User: What chemical problem does this site on a START domain-containing protein from an unclassified Pseudoalteromonas pose?

Reply: Its strands and helices present aromatic and aliphatic side chains, bordered by loops and charged groups. A binder has to cover that greasy surface while leaving polar atoms with partners or water.

User: The target is MYYQSHSDNTFEVKAQMSVKGVSTNEFLELLSDTDAAPQWLENISQVKVIKHISPPENLVYSYFNSPWPVRDRDRDSITYSCYSQLTANKSQLLISARPNKQPKNNGVIRITTLNARWLLSEDKGRLDIEYQVYALPDGAIPT
The starting minibinder is EEEEEEEEIEEAIEDVAIIFGEANQKMFKALKKLLSQKKDGGSKKKILRNIEKEMKKQWREFVKELRKEKKEQKKEQ

Backbone model:
């Protein structure tokens, strides 16, 4: 894992993991199961697909109860997600904030600076998982 | 002191931290569920424990580096 500061004052973090015995499709199915997410994710009380834009594209609402690691106030997010098959063995899920797609809720802080990517590579029963999050646009980060 | 710490944390950095923490939780719990459904015995339980340990280590290092970076930016002002 690493993070780096870019010359345009953005931050990114990347995590990488390898596991045997799990396929890309199995992992993605659980990642995309919004109805089950409150059952197994801490501090998330609501996940709802707002719109099925197209087969690979969804607009999703999430509600976070005092989310770890900040744990100060409830947050919510509206995210656009897009799945792509980059190669036969490599899949990508792009996620970005769309904070203006629904009105803000009183007492809840709307997440506005979310850009994330899952990159999944499969080779001979090994699944390589890469997850990257970065802050964009730059306007909320001091220079 | 608490107000100073809140002022040191940027909204963008808080958003990144929350979403990265969610992603780590999703990754671990999804892998735990999938591997527990496989009949490959105790070696997969050890693999899951090592994955959880590594993810917690990576998260602690991330938070530590963000706090260090904010302190250095404040000094340069």
């Amino acid at each position: 894992m690493y993070y780096q500061s870019h010359s345009d004052n953005t931050f990114e973090v990347k995590a990488q993991m390898s596991v045997k015995g799990v396929s890309t499709n199995e992992f993605l199915e659980l990642l995309s199961d919004t109805d089950a997410a409150p059952q197994w994710l801490e501090n998330i009380s609501q996940v709802k697909v707002i719109k099925h834009i197209s087969p690979p594209e969804n607009l999703v609402y999430s509600y976070f109860n005092s989310p770890w690691p900040v744990r100060d106030r409830d947050r919510d997010s509206i995210t656009y997600s897009c799945y792509s098959q980059l190669t036969a063995n490599k899949s990508q899920l792009l996620i970005s904030a769309r904070p203006n797609k629904q009105p803000k809720n009183n007492g809840v802080i709307r997440i506005t600076t979310l850009n994330a990517r899952w990159l999944l590579s499969e080779d001979k029963g090994r699944l390589d998982i890469e997850y990257q999050v970065y802050a964009l646009p730059d306007g909320a980060i001091p220079t | 002191e608490e107000e100073e710490e809140e002022e040191e944390i940027e909204e963008a950095i808080e958003d990144v931290a929350i979403i990265f923490g969610e992603a780590n939780q999703k990754m671990f719990k999804a892998l735990k569920k999938l591997l527990s459904q496989k009949k490959d015995g105790g070696s997969k339980k050890k693999i899951l424990r090592n994955i959880e340990k590594e993810m917690k280590k990576q998260w602690r290092e991330f938070v530590k580096e963000l706090r260090k970076e904010k302190k250095e930016q404040k000094k340069e002002q």
How are changes to it judged?

Reply: Each mutant is compared with the running best, initially this two-helix design. All structures and effects come from computation, not experiment.

User: Does changing glutamate 11 to glutamine, alanine 17 to methionine, isoleucine 19 to glutamine and alanine 23 to aspartate favour binding or disfavour it?

Reply: It strongly disfavours predicted binding, and no reliable complex emerges. In the starting binder, Glu11 has no steady partner, Ala17 meets the target's Pro69, Ile19 its Phe64, Ile111, Leu114 and Val133, and Ala23 its Trp118 and Tyr131. Burying an amide and a carboxylate there is plausibly costly, though no change is isolated.

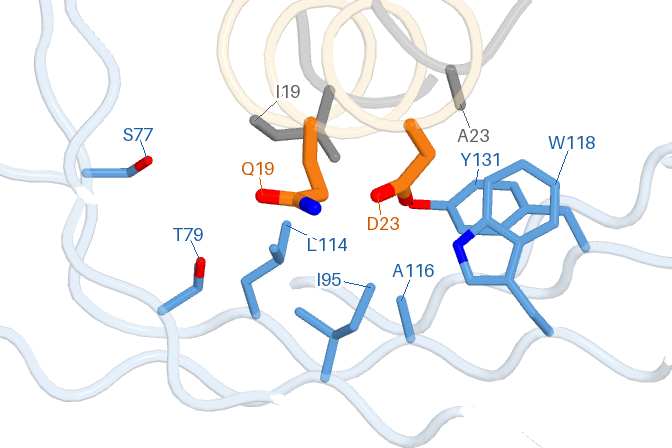
Isoleucine 19 to glutamine and alanine 23 to aspartate near the target's Leu114, Trp118 and Tyr131, with old side chains gray, new ones orange and target residues blue. In every panel, a dashed line is a polar contact in that particular model; the discussion ignores those that don't recur across predictions.

User: How would you describe the impact of alanine 17 to asparagine, leucine 34 to glutamine and lysine 70 to isoleucine?

Reply: Very negative, most likely, with the placement left uncertain. The binder's Leu34 ordinarily covers the target's Val22, Glu26 and Leu30, a job a polar amide may do poorly. Binder Asn17 could also suit the target's Pro69 badly, while Lys70 has no regular contact to lose.

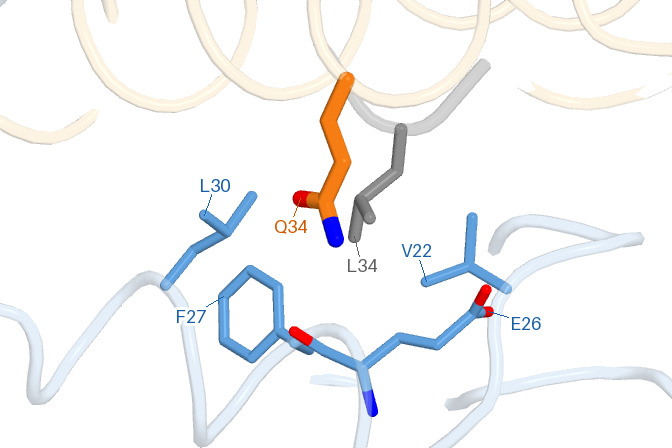
Leucine 34 to glutamine, overlaid on the earlier pose, near the target's Val22, Glu26 and Leu30.

User: What's the binding verdict on leucine 35 to tryptophan with glutamate 65 to aspartate?

Reply: Unfavourable: much weaker predicted binding, without a dependable pose. The binder's Leu35 rests on the target's Val19 and Val22, and its Glu65 on the target's Tyr3. The indole may be too bulky, but the shortened acid could also contribute.

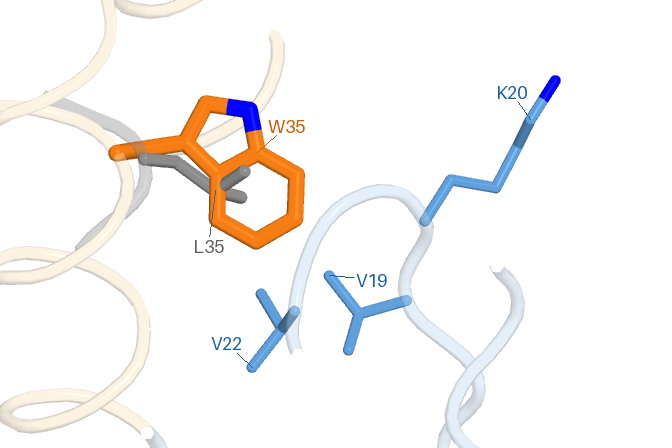
Leucine 35 to tryptophan beside the target's Val19, Lys20 and Val22.

User: Is binding preserved, improved or reduced following alanine 12 to isoleucine and alanine 30 to methionine?

Reply: Preserved, in the model. The binder's Ile12 reaches the target's Phe11 and Ala135, and Met30 adds the target's Leu31 and Trp40 to alanine's partners, Phe27 and Leu30. Binder Asp15, however, loses a hydrogen bond to the backbone of target Thr113. There seems to be room, but no net benefit, so neither change is kept.

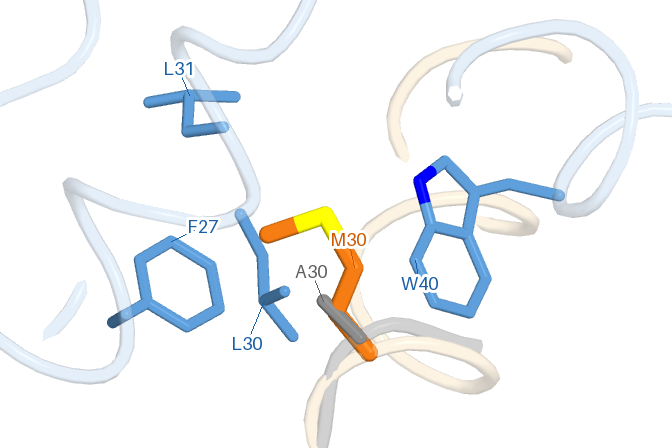
Alanine 30 to methionine among the target's Phe27, Leu30, Leu31 and Trp40.

User: Do leucine 34 to lysine and lysine 70 to glutamine favour binding?

Reply: They are predicted to disfavour it heavily, leaving no trustworthy pose. Since binder position 70 has no steady partner, suspicion falls on 34. Lysine might pair with the target's Glu26, but like glutamine it brings a polar tip to the target's greasy Val22 and Leu30.

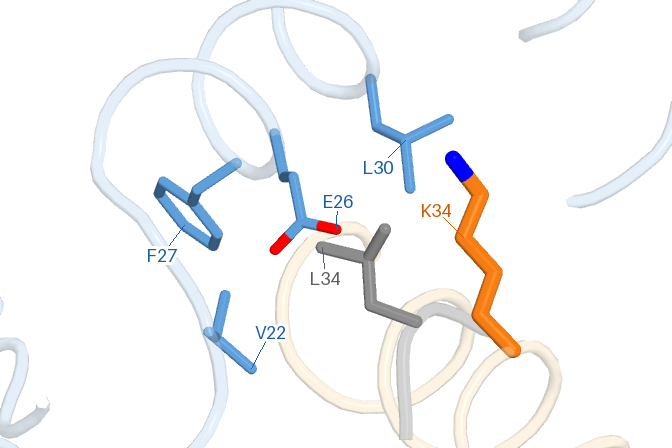
Leucine 34 to lysine, superimposed on the earlier pose, near the target's Val22, Glu26 and Leu30.

User: What is the impact of alanine 23 to tyrosine, leucine 35 to tryptophan, tryptophan 59 to tyrosine and phenylalanine 62 to valine?

Reply: Negative, most likely, and the model cannot settle the complex. Larger rings may crowd the target's Trp118 and Val22. Meanwhile the binder's Trp59, against target Trp68, and Phe62, against target Met1 and Val13, both shrink. These effects cannot be separated.

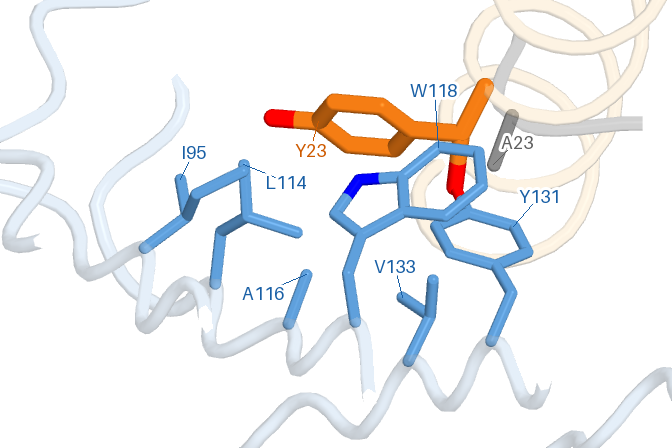
Alanine 23 to tyrosine near the target's Leu114, Trp118 and Tyr131.

User: What's the verdict on lysine 26 to leucine with leucine 34 to isoleucine?

Reply: Favourable: stronger predicted binding, and this becomes the running best. The binder's Leu26 keeps the target's Leu31 and Leu41 and adds Trp118, plausibly fitting those nonpolar neighbours better than a charged amine. Binder Ile34 retains leucine's partners, and Lys29 gains a salt bridge to target Glu42. Neither change can be credited alone.

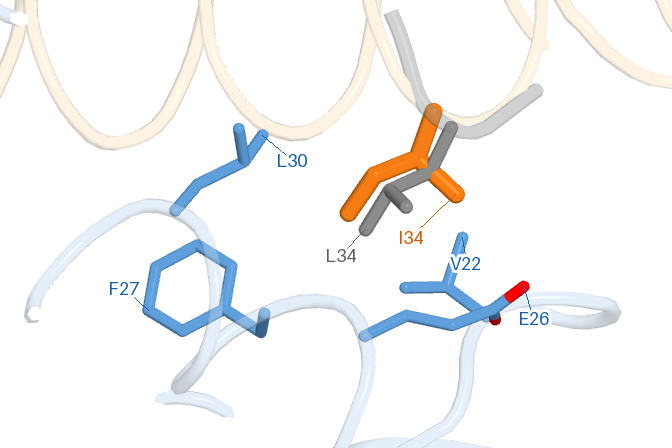
Leucine 34 to isoleucine against the target's Val22, Glu26 and Leu30.

User: Is binding preserved, improved or reduced by leucine 66 to tyrosine and glutamate 69 to arginine?

Reply: Improved, by prediction, so both carry forward. The binder's Tyr66 touches the target's Pro69 as well as Trp68; aromatic faces often sit well on proline. Binder Arg69 gives up glutamate's hydrogen bond to target Ser5 but stays against target Phe11, whose ring may suit a cation better.

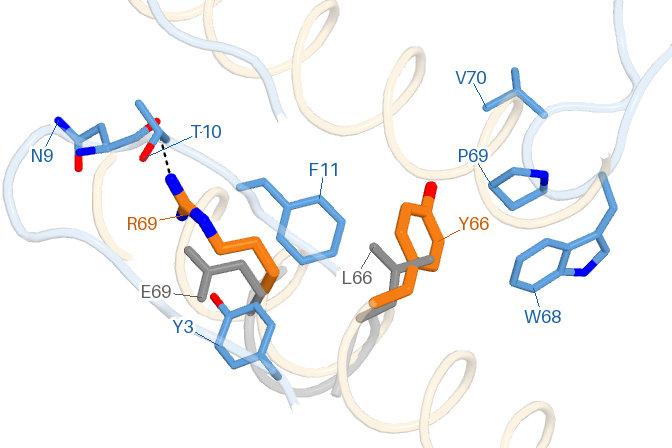
Glutamate 69 to arginine and leucine 66 to tyrosine near the target's Phe11, Trp68 and Pro69.

User: Do glutamate 11 to arginine and leucine 26 to isoleucine favour or disfavour binding?

Reply: Neither, the model suggests, and the running best stands. Binder position 11 lacks a steady partner with either charge. Binder Ile26 meets the same target residues as leucine, Leu31, Leu41 and Trp118, so either branching pattern appears to serve.

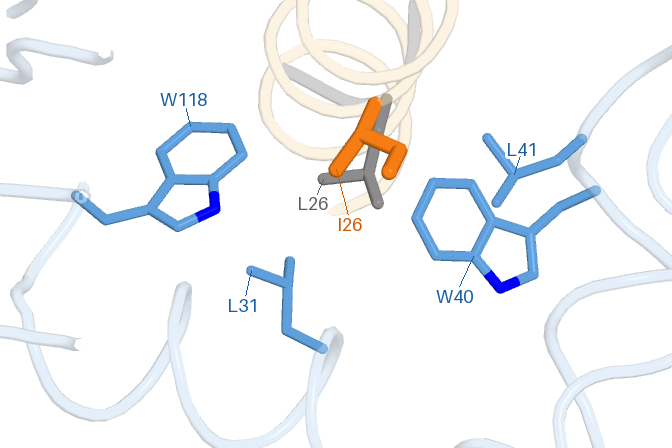
Leucine 26 to isoleucine among the target's Leu31, Leu41 and Trp118.

User: How would you describe the impact of valine 16 to alanine, leucine 35 to tryptophan, phenylalanine 62 to tryptophan and glutamate 76 to aspartate?

Reply: Strongly negative, most likely. The binder's Ala16 keeps the target's Phe11 but loses Val133, Tyr134 and Ala135, and neighbouring Asp15 loses its hydrogen bonds to the backbone of target Thr112 and Thr113. That suggests a loosened anchor. Binder Trp35 spreads onto target Lys20 and Gly21, Trp62 leaves target Trp68, and Asp76 stays out of contact.

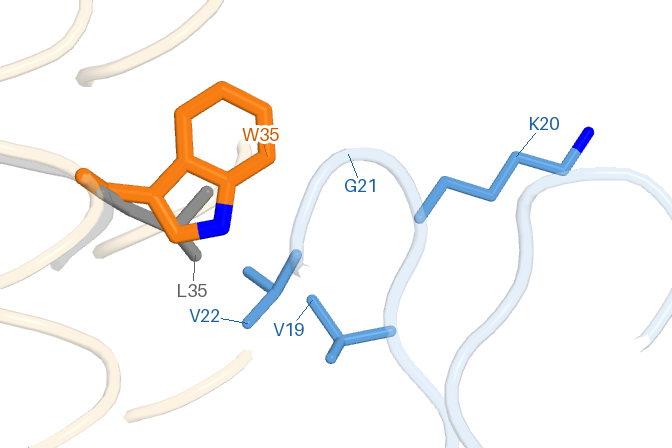
Leucine 35 to tryptophan beside the target's Lys20, Gly21 and Val22.

User: What's the verdict on isoleucine 19 to valine, alanine 23 to lysine and alanine 30 to isoleucine?

Reply: Indifferent: no real predicted change, so none is kept. The binder's Val19 loses the target's Phe64 and Ile111, while Ile30 gains its Leu31, perhaps compensating. Binder Lys23 still meets target Trp118 and Tyr131, so a long, flexible cation can apparently lie along those rings.

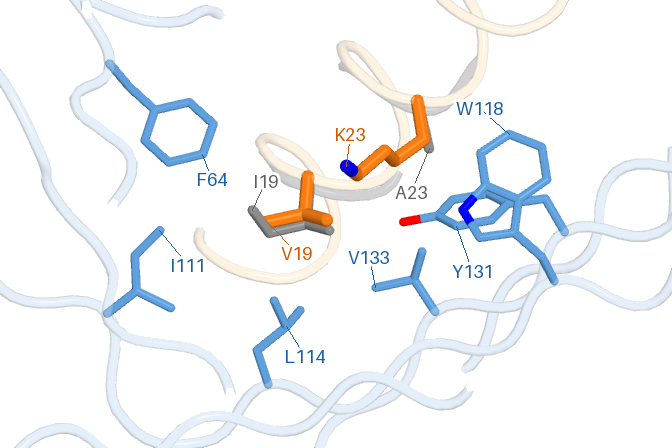
Isoleucine 19 to valine and alanine 23 to lysine near the target's Leu114, Val133, Trp118 and Tyr131.

User: Is binding preserved, improved or reduced after alanine 30 to isoleucine and tryptophan 59 to phenylalanine?

Reply: Predicted to be preserved, leaving the running best in place. The binder's Ile30 trades the target's Trp40 for Leu31. Binder Phe59 still contacts target Trp68, suggesting that a smaller ring can do that job.

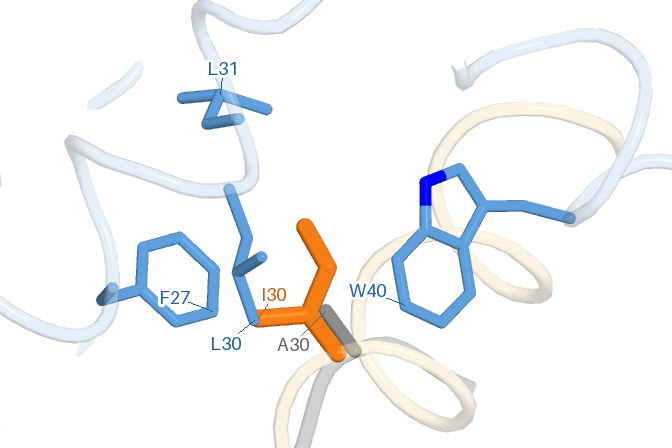
Alanine 30 to isoleucine near the target's Phe27, Leu30, Leu31 and Trp40.

User: Does alanine 23 to arginine with arginine 69 to tyrosine favour binding?

Reply: It disfavours modelled binding. The binder's Arg23 keeps the target's Trp118 and Tyr131, but Tyr69 no longer holds its Phe11, and binder Lys29 loses the salt bridge to target Glu42. As lysine is tolerated at 23 in another mutant, the loss at 69 may matter, though arginine's broader tip could too.

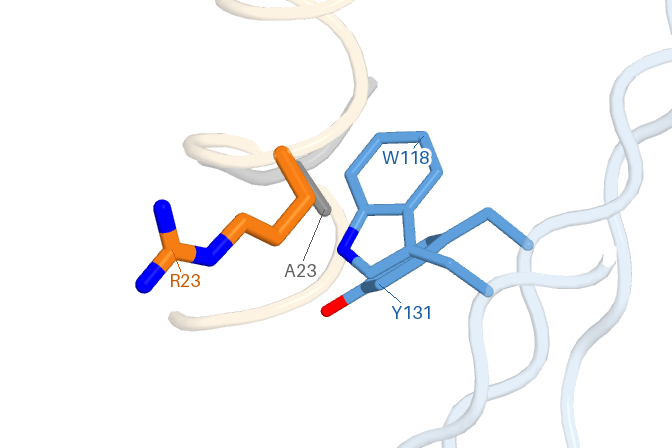
Alanine 23 to arginine against the target's Trp118 and Tyr131.

User: What is the impact of glutamate 22 to aspartate, alanine 23 to aspartate, leucine 35 to lysine and arginine 69 to lysine?

Reply: Severely negative, most likely, with no credible placement. Short acids at binder positions that face the target's Phe64, Trp118 and Tyr131 would probably lose water without finding partners. Binder Lys35 also brings charge to target Val22. The swap at 69, by target Phe11, looks milder but is not isolated.

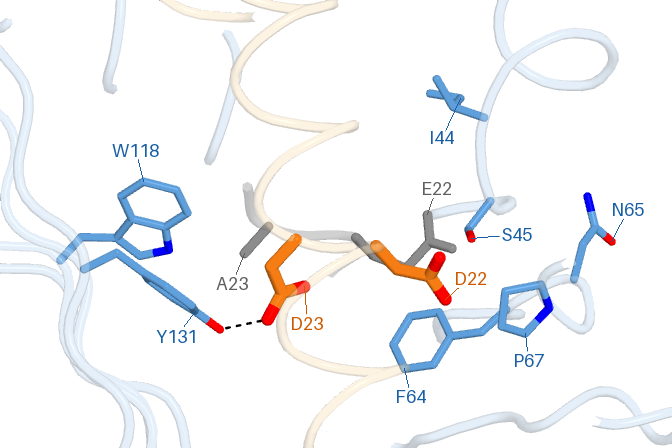
Glutamate 22 to aspartate and alanine 23 to aspartate near the target's Phe64, Trp118 and Tyr131.

User: What's the verdict on isoleucine 9 to asparagine, leucine 35 to isoleucine and lysine 38 to histidine?

Reply: Favourable: stronger computed binding, giving a new running best. The binder's Ile35 stays on target Val22. Binder His38 rests on target Gly21 and hydrogen-bonds to target Glu26, replacing lysine's backbone hydrogen bond and salt bridge. Binder position 9 lets go of target Asn9, while Phe28 picks up target Met17. These exchanges do not clearly explain the gain.

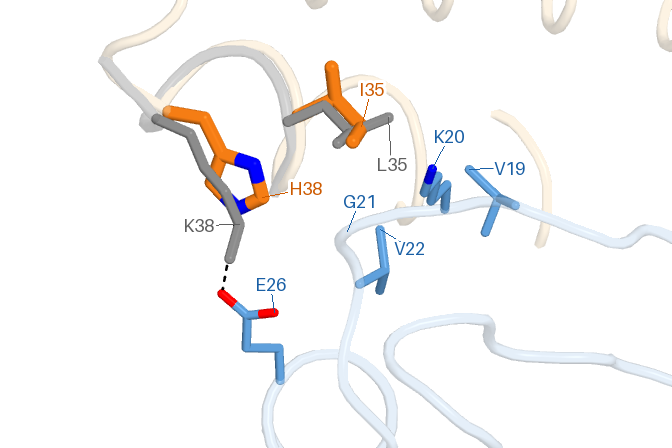
Leucine 35 to isoleucine and lysine 38 to histidine beside the target's Gly21, Val22 and Glu26.

User: Is binding preserved, improved or reduced following alanine 23 to isoleucine and tryptophan 59 to valine?

Reply: Greatly reduced, by prediction, and the pose becomes unreliable. Isoleucine branches close to the backbone, so it may be unable to bend around the target's Trp118 and Tyr131 as lysine can. Valine also removes the binder's ring beside target Trp68. Either could be responsible.

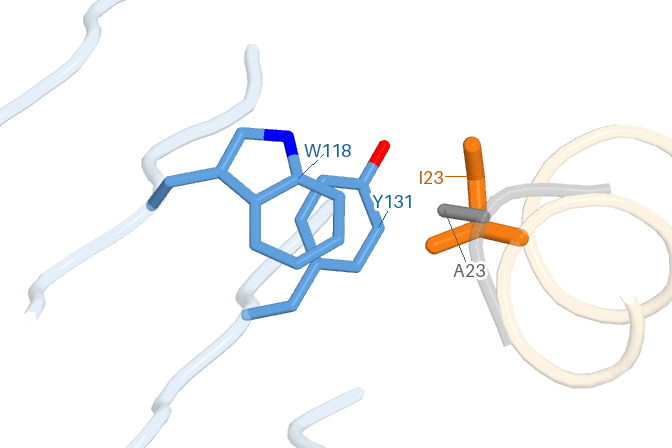
Alanine 23 to isoleucine beside the target's Trp118 and Tyr131.

User: Do isoleucine 19 to leucine and glutamate 54 to arginine favour binding or disfavour it?

Reply: They disfavour it in the model. The binder's Leu19 and its neighbour Phe20 both lose target Val133. Binder Arg54 stays on target Met17 and adds a hydrogen bond to the backbone of target Ser18, evidently not enough. Shape may matter at 19, since valine, branched like isoleucine, keeps that Val133 contact.

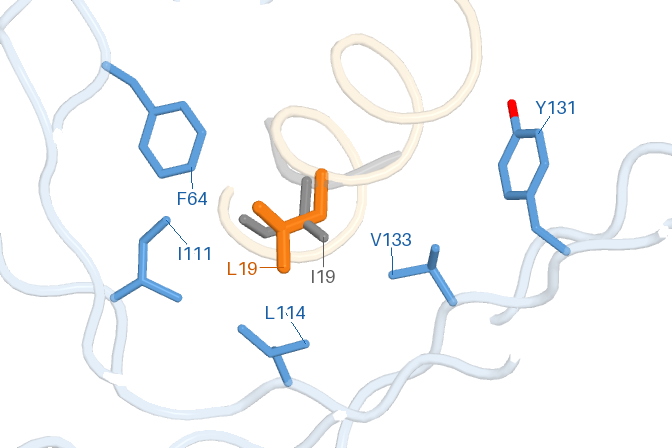
Isoleucine 19 to leucine among the target's Phe64, Ile111, Leu114 and Val133.

User: How would you describe the impact of glutamate 14 to aspartate, glutamate 22 to threonine, alanine 30 to isoleucine and glutamate 65 to glutamine?

Reply: Positive, most likely, and all four are kept. The binder's Thr22 holds the target's Ile44 and Phe64 without glutamate's charge, which may ease burial. Binder Ile30 adds target Leu31, Asp14 stays on target Val70, and Gln65 now only grazes target Phe11. Isoleucine at 30 also appears in two mutants with no net gain, so it cannot simply take the credit.

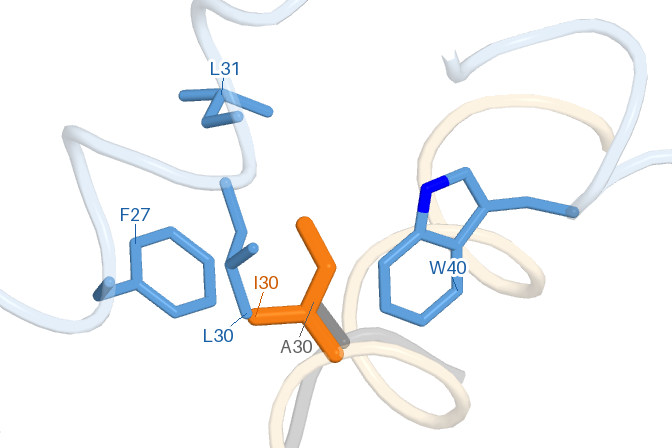
Alanine 30 to isoleucine within reach of the target's Phe27, Leu30, Leu31 and Trp40.

User: Which design is best overall?

Reply: That last mutant, which has a confidently modelled interface and is predicted to bind far better than the start.

Its sequence is EEEEEEEENEEAIDDVAIIFGTANQLMFKILKKIISQHKDGGSKKKILRNIEKEMKKQWREFVKQYRKRKKEQKKEQ

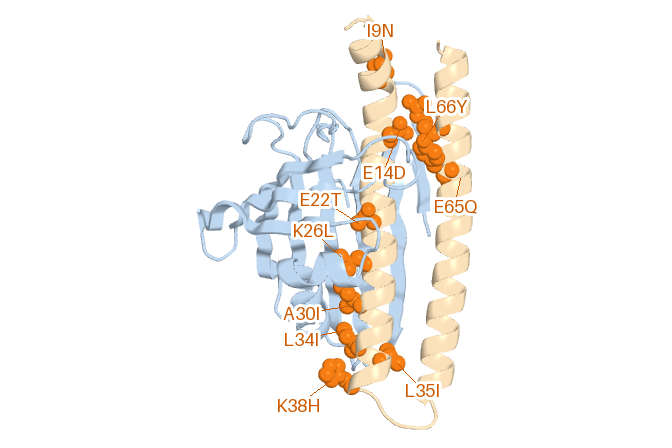
The final complex, with the target pale blue, the binder pale orange and side chains that differ from the start as orange spheres.

User: What does this target want from a binder?

Reply: The predictions favour a largely nonpolar face on the first helix. Binder Val16, Ile19 and Phe20 gather around target Val133, with Asp15 hydrogen-bonding to a nearby loop backbone. Binder Met27 and Leu31 cover target Phe27 and Ile129. Leucine or isoleucine suits binder positions 26, 34 and 35, position 30 accepts alanine or something larger and nonpolar, and uncharged threonine fits at 22. Alanine is the safest choice at 23, though lysine can be tolerated.

On the second helix, they favour a ring at 59 against target Trp68, tyrosine at 66 against target Pro69, and arginine at 69 against target Phe11.

They argue against polar side chains at binder positions 19 and 34, aspartate, tyrosine or isoleucine at 23, tryptophan or lysine at 35, and shrinking Val16. Each warning comes from combined changes, so it remains an inference.